The surface that this minibinder covered on its target, a DUF86 domain-containing protein from Pseudomonadota, consisted mainly of a helix near the C-terminus and the loop that follows it. All structures and binding outcomes described here were computed rather than measured.

Target sequence: MDHQALINAFDQVDEQIIDLERILNERKSLPLLATVAHAMALTKQLIIAYIVDVGVKEIPSVDSDLLDVFKALVKSDPSWNTIRDNCRELVYYHNCITMERLDALPDNPEKMAVRTLRHLYLFMKTRCMREERLEMA

Starting binder sequence: MKKRKRLSKEERKEAIKTAVKRLKRFYREYKAVSSNPEQIEKFKQELKLALEIYFKKYGFSDEELEREVEKLLKL

The target helix presented His119, Leu122, Phe123, Thr126 and Met129 among the positive charges of Arg115, Arg118, Lys125, Arg127 and Arg130. The loop added Glu132, Glu135, Met136 and Ala137, and Thr82 lay on another helix. The binder met this surface with its first and second helices. It was 75 residues long, so every higher residue number below belongs to the target. Each variant was built from the running best and compared with it.

## Variant 1: Y30Q/L49P

When Y30Q/L49P was introduced into the starting design, predicted binding declined, and no reliable complex emerged. Binder Tyr30 had hydrogen-bonded to target His119 and rested against Leu122 and Phe123, while Leu49 had lain against Arg130. Glutamine gave up the aromatic ring, and proline tends to break helices, so either could have been responsible.

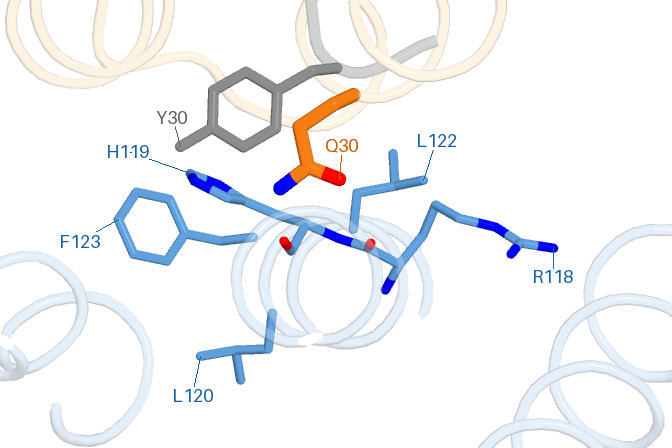
Y30Q overlaid on the earlier pose near target His119, Leu122 and Phe123, with the old side chain gray, the new one orange and target residues blue. Dashes in these pictures mark polar contacts in a single prediction; a bond that most other predictions lack is treated as absent in the text.

## Variant 2: R22Y/L49S

Applied to the running best, R22Y/L49S disfavored binding in the prediction and left the pose uncertain. Arg22, in the first helix, had hydrogen-bonded to the backbone of target Met136 and Ala137. Tyrosine removed a like charge near Lys125, but perhaps forfeited those bonds, while serine offered little nonpolar surface to Arg130.

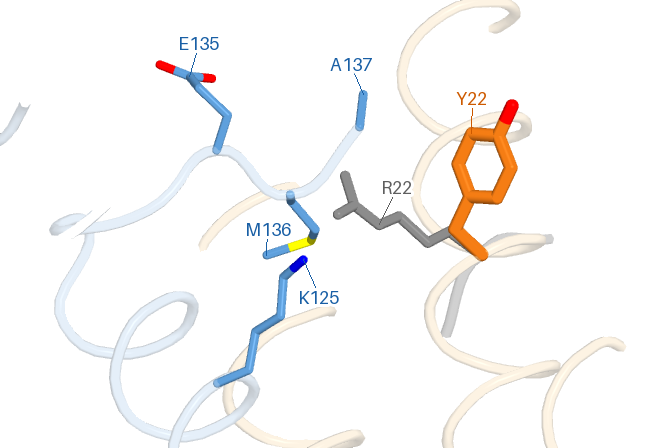
R22Y overlaid on the earlier pose near target Lys125, Met136 and Ala137.

## Variant 3: L49M/L51Y

With L49M/L51Y, predicted binding suffered, and the binder could not be placed with confidence. In the second helix, Leu49 had contacted target Arg130, whereas Leu51 had only grazed Met136. Methionine is a mild replacement, so the bulkier tyrosine may have disturbed the binder's own packing, but the contacts did not settle this.

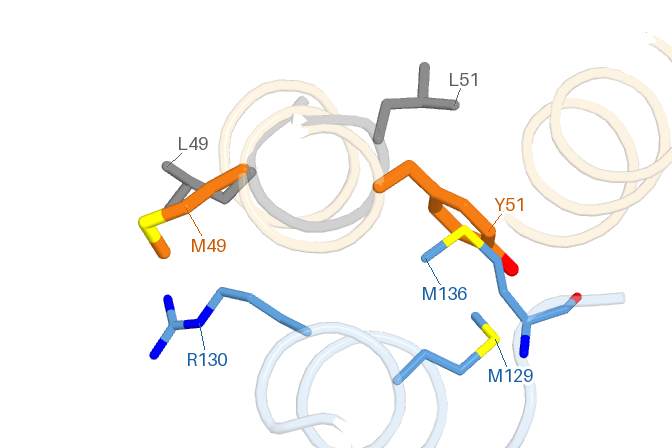
L49M/L51Y overlaid on the earlier pose near target Met129, Arg130 and Met136.

## Variant 4: E29K/E46M

Introducing E29K/E46M lowered predicted binding and gave no dependable pose. Glu46, in the second helix, had formed salt bridges with target Arg127 and Arg130, which methionine cannot make. Glu29 had only brushed Leu122. Both substitutions made the binder more positive, a plausible disadvantage against an arginine-rich helix.

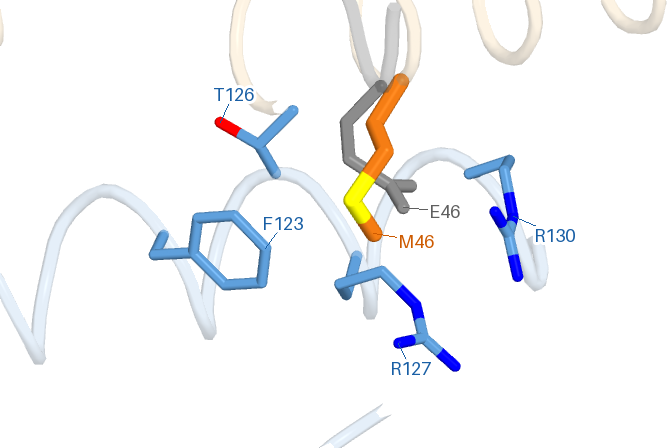
E46M overlaid on the earlier pose near target Phe123, Arg127 and Arg130.

## Variant 5: F26I/E29Q

Applied to the running best, F26I/E29Q favored binding in the model and was carried forward. Phe26, in the first helix, had spanned target Leu122, Lys125 and Met129, whereas isoleucine retained only Met129. Gln29 skimmed Leu122 much as glutamate had. A smaller side chain at 26 may have let the helix seat more comfortably, but the contacts did not explain the gain, and neither substitution was tested alone.

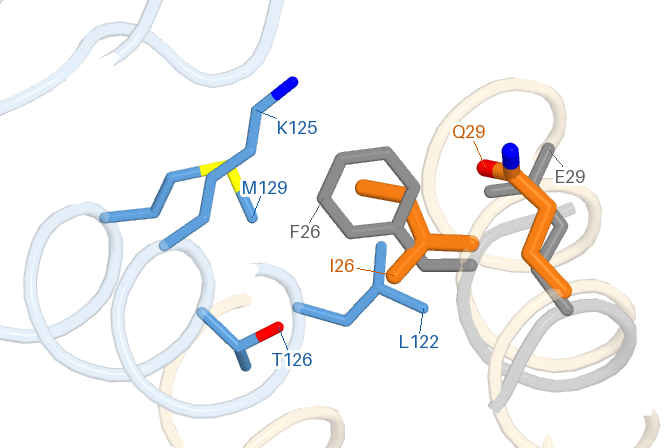
F26I/E29Q beside target Leu122, Lys125, Thr126 and Met129.

## Variant 6: F43W

In the case of F43W, predicted binding suffered. Phe43, in the second helix, had nestled against target Leu122, Phe123 and Thr126. Tryptophan kept the latter two and added a hydrogen bond to Thr126, but lost Leu122. The new bond apparently did not compensate for a poorer nonpolar fit.

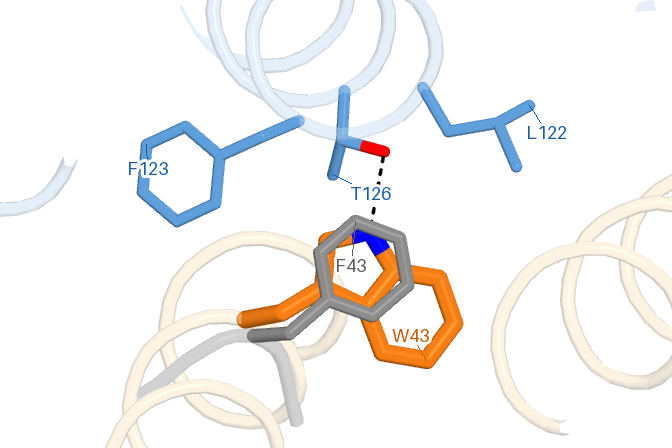
F43W beside target Leu122, Phe123 and Thr126.

## Variant 7: Q29L/A50D

When Q29L/A50D was introduced, predicted binding fell sharply, and the pose became unreliable. Gln29 had been marginal to the interface, but Ala50 had sat against target Arg130. Although aspartate might seem a natural partner for arginine, it is costly to bury and favors helices less than alanine. That could explain the loss, though Leu29 may have contributed.

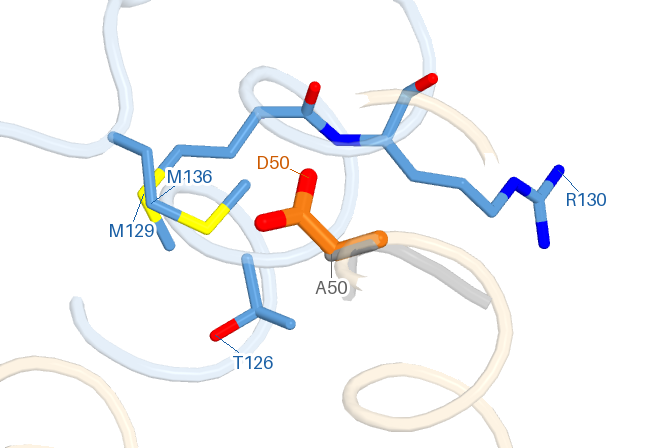
A50D overlaid on the earlier pose near target Thr126, Met129 and Arg130.

## Variant 8: I26T/E46S

Applied to the running best, I26T/E46S strongly disfavored predicted binding, with no trustworthy placement of the binder. Threonine put a polar group where Ile26 had met target Met129. Serine lacked the charge and reach with which Glu46 had paired with Arg127 and Arg130. Both changes were plausible causes.

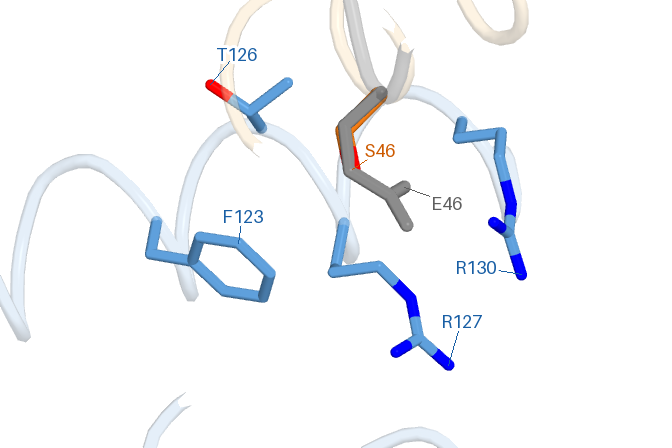
E46S overlaid on the earlier pose near target Phe123, Arg127 and Arg130.

## Variant 9: V33L/F43W

With V33L/F43W, predicted binding suffered, and the arrangement of the complex was uncertain. Val33, late in the first helix, had fitted against target Arg118 and His119, where leucine may have been too long. However, F43W had already been unfavorable alone, so the decline could not be assigned to Leu33.

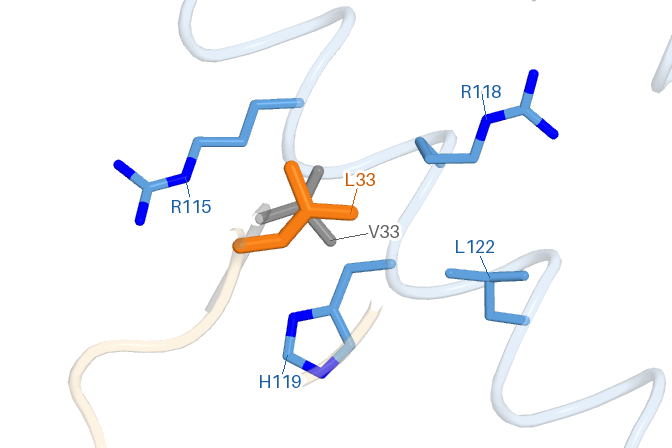
V33L beside target Arg115, Arg118, His119 and Leu122.

## Variant 10: Y54K

When Y54K was introduced, predicted binding improved greatly, and the variant became the running best. Lysine, like the tyrosine before it, lay against target Met136 from the second helix. Elsewhere, binder Arg22 gained a hydrogen bond to the Ala137 backbone and Leu23 gained contact with Met129, while Gln39 lost its bond to Asn86. The slimmer, flexible side chain may have let the target's loop settle closer, and its charge may have suited nearby Glu132 and Glu135.

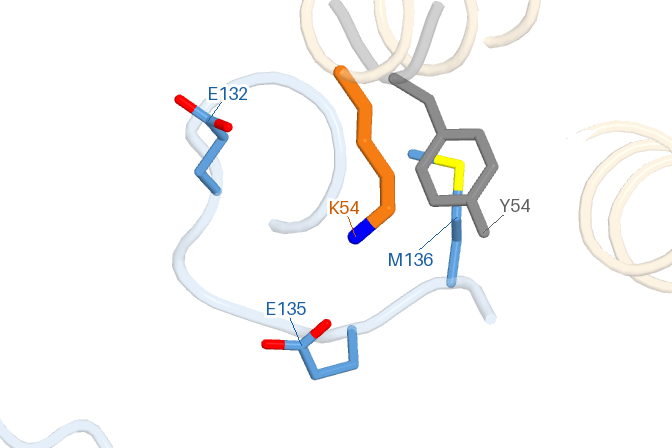
Y54K beside target Glu132, Glu135 and Met136.

## Variant 11: Q39A

Applied to the running best, Q39A disfavored binding in the model. Gln39, in the second helix, had hydrogen-bonded to target His119, whereas alanine made no lasting contact with the target. A polar side chain long enough to reach the histidine therefore appeared useful.

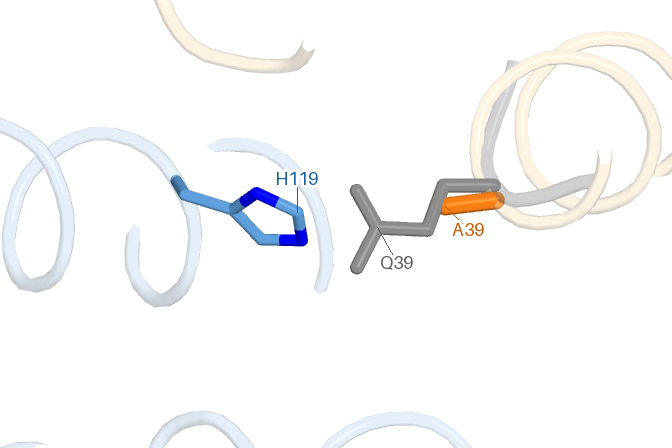
Q39A beside target His119.

## Variant 12: Y30F

In the case of Y30F, predicted binding was essentially unaffected, and the running best kept its tyrosine. Phenylalanine lost the hydrogen bond to target His119 but still leaned against His119 and Leu122. Binder Ile53 also lost contact with Glu132. The ring at position 30 thus seemed to matter more than its hydroxyl.

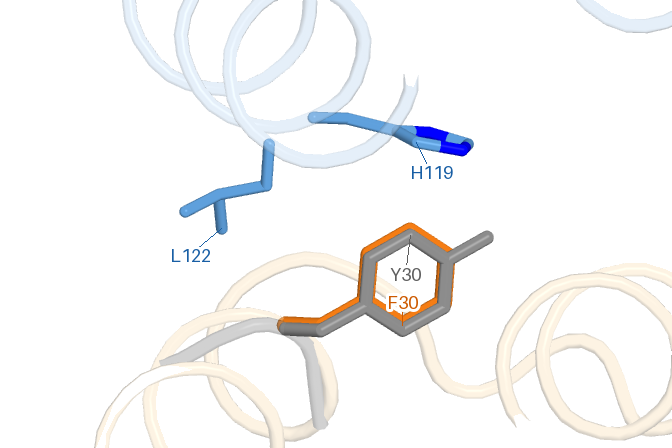
Y30F beside target His119 and Leu122.

## Variant 13: S34Y/L47I

Introducing S34Y/L47I lowered predicted binding markedly. Ser34, in a binder loop, had grazed target Arg115 and His119, and tyrosine made only glancing contacts with Asn86, Glu89 and His119. Isoleucine weakened the contact that Leu47 had made with Thr126. Although Arg22 gained a hold on Met136, Val33 parted from His119, Glu46 from its close fit against Arg130, and Ala50 from Met129. Either the added bulk or the altered branching may have shifted the helices.

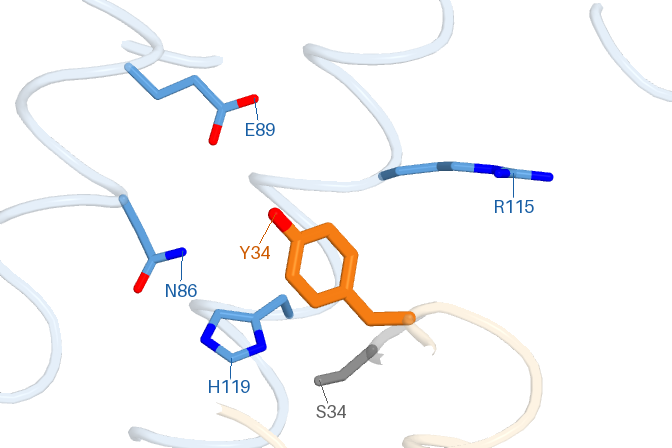
S34Y beside target Asn86, Glu89, Arg115 and His119.

## Variant 14: A19G/V33A

Applied to the running best, A19G/V33A strongly disfavored predicted binding and yielded no convincing pose. Ala19 had touched target Met136, while Val33 had met Arg115, Arg118 and His119. The substitutions trimmed nonpolar surface at both ends of the first helix's contact face, and glycine may also have loosened that helix.

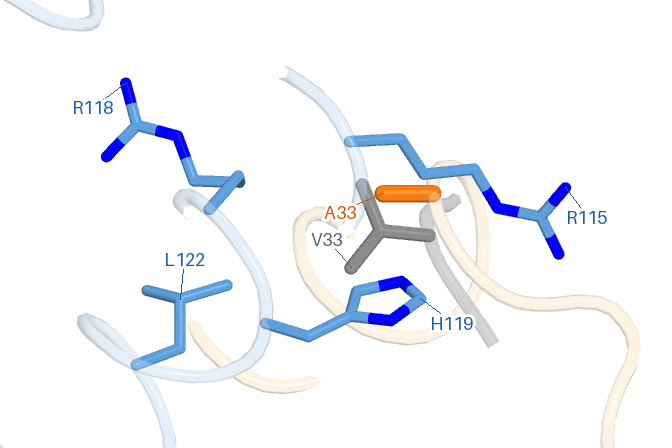
V33A beside target Arg115, Arg118, His119 and Leu122.

## Variant 15: I53R

With I53R, predicted binding suffered severely. Arginine remained against target Glu132, as Ile53 had been, but formed no salt bridge. Binder Thr18 gained contact with Ala137, while Arg22 switched its backbone bond from Ala137 to Met136 and approached the like-charged Lys125. Gln39 lost its bond to His119. The added charge near target Arg130 may have displaced the binder.

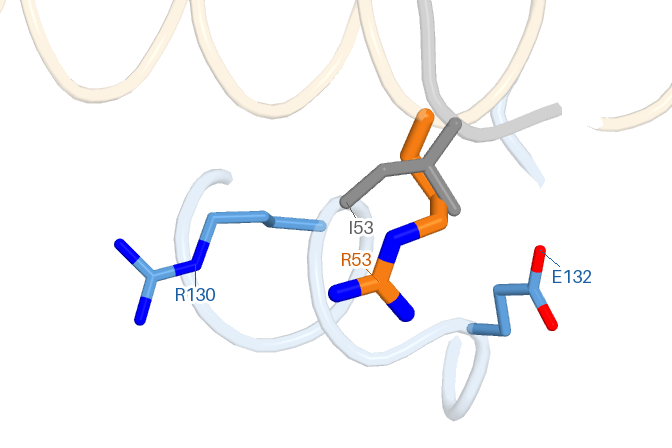
I53R beside target Arg130 and Glu132.

## Variant 16: F43L

When F43L was introduced, predicted binding declined. Leucine kept target Phe123 and Thr126 but, like tryptophan, lost Leu122. Binder Tyr30 gained contact with Phe123 as Glu46 lost it, Gln39 exchanged its His119 bond for bonds to Thr82 and Asn86, and Arg22 lost its Ala137 bond. With both a larger and a smaller replacement faring worse, phenylalanine appeared the best fit of the three.

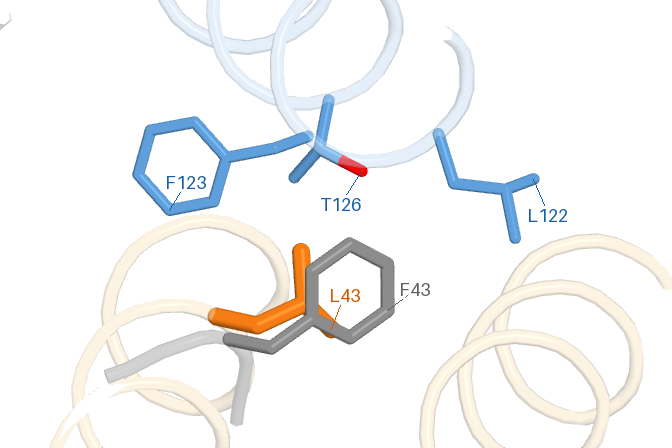
F43L beside target Leu122, Phe123 and Thr126.

## The resulting design

The best design overall was variant 10, which carried F26I/E29Q/Y54K. Its predicted binding was far better than that of the starting design, and its interface was modelled with confidence.

Final binder sequence: MKKRKRLSKEERKEAIKTAVKRLKRIYRQYKAVSSNPEQIEKFKQELKLALEIKFKKYGFSDEELEREVEKLLKL

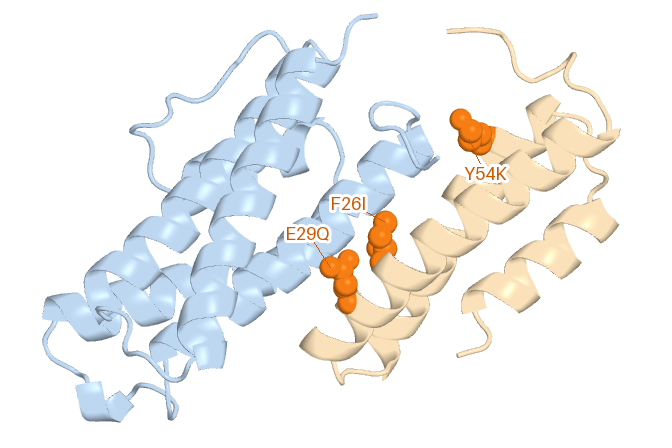
The final complex, with the target pale blue, the binder pale orange and the side chains that differ from the start shown as orange spheres.

Against the target helix, the predictions favored phenylalanine at binder position 43 to span Leu122, Phe123 and Thr126, an aromatic ring at 30, and glutamine at 39 to hydrogen-bond with His119. Toward the target's loop, they favored lysine over tyrosine at 54, beside Met136, and isoleucine over arginine at 53. The final model also had Arg22 bonded to the Ala137 backbone and Lys57 paired with Glu132.

Other preferences rested on paired substitutions and were less certain. These were glutamate at 46 for target Arg127 and Arg130, isoleucine at 26 together with glutamine at 29, and compact nonpolar side chains at Ala19, Val33, Leu47, Leu49 and Ala50. On this evidence, the predictions argued against resizing Phe43, removing the polar partners of His119 and the arginines, adding charge at 50 or 53, and placing proline or glycine within the contact helices.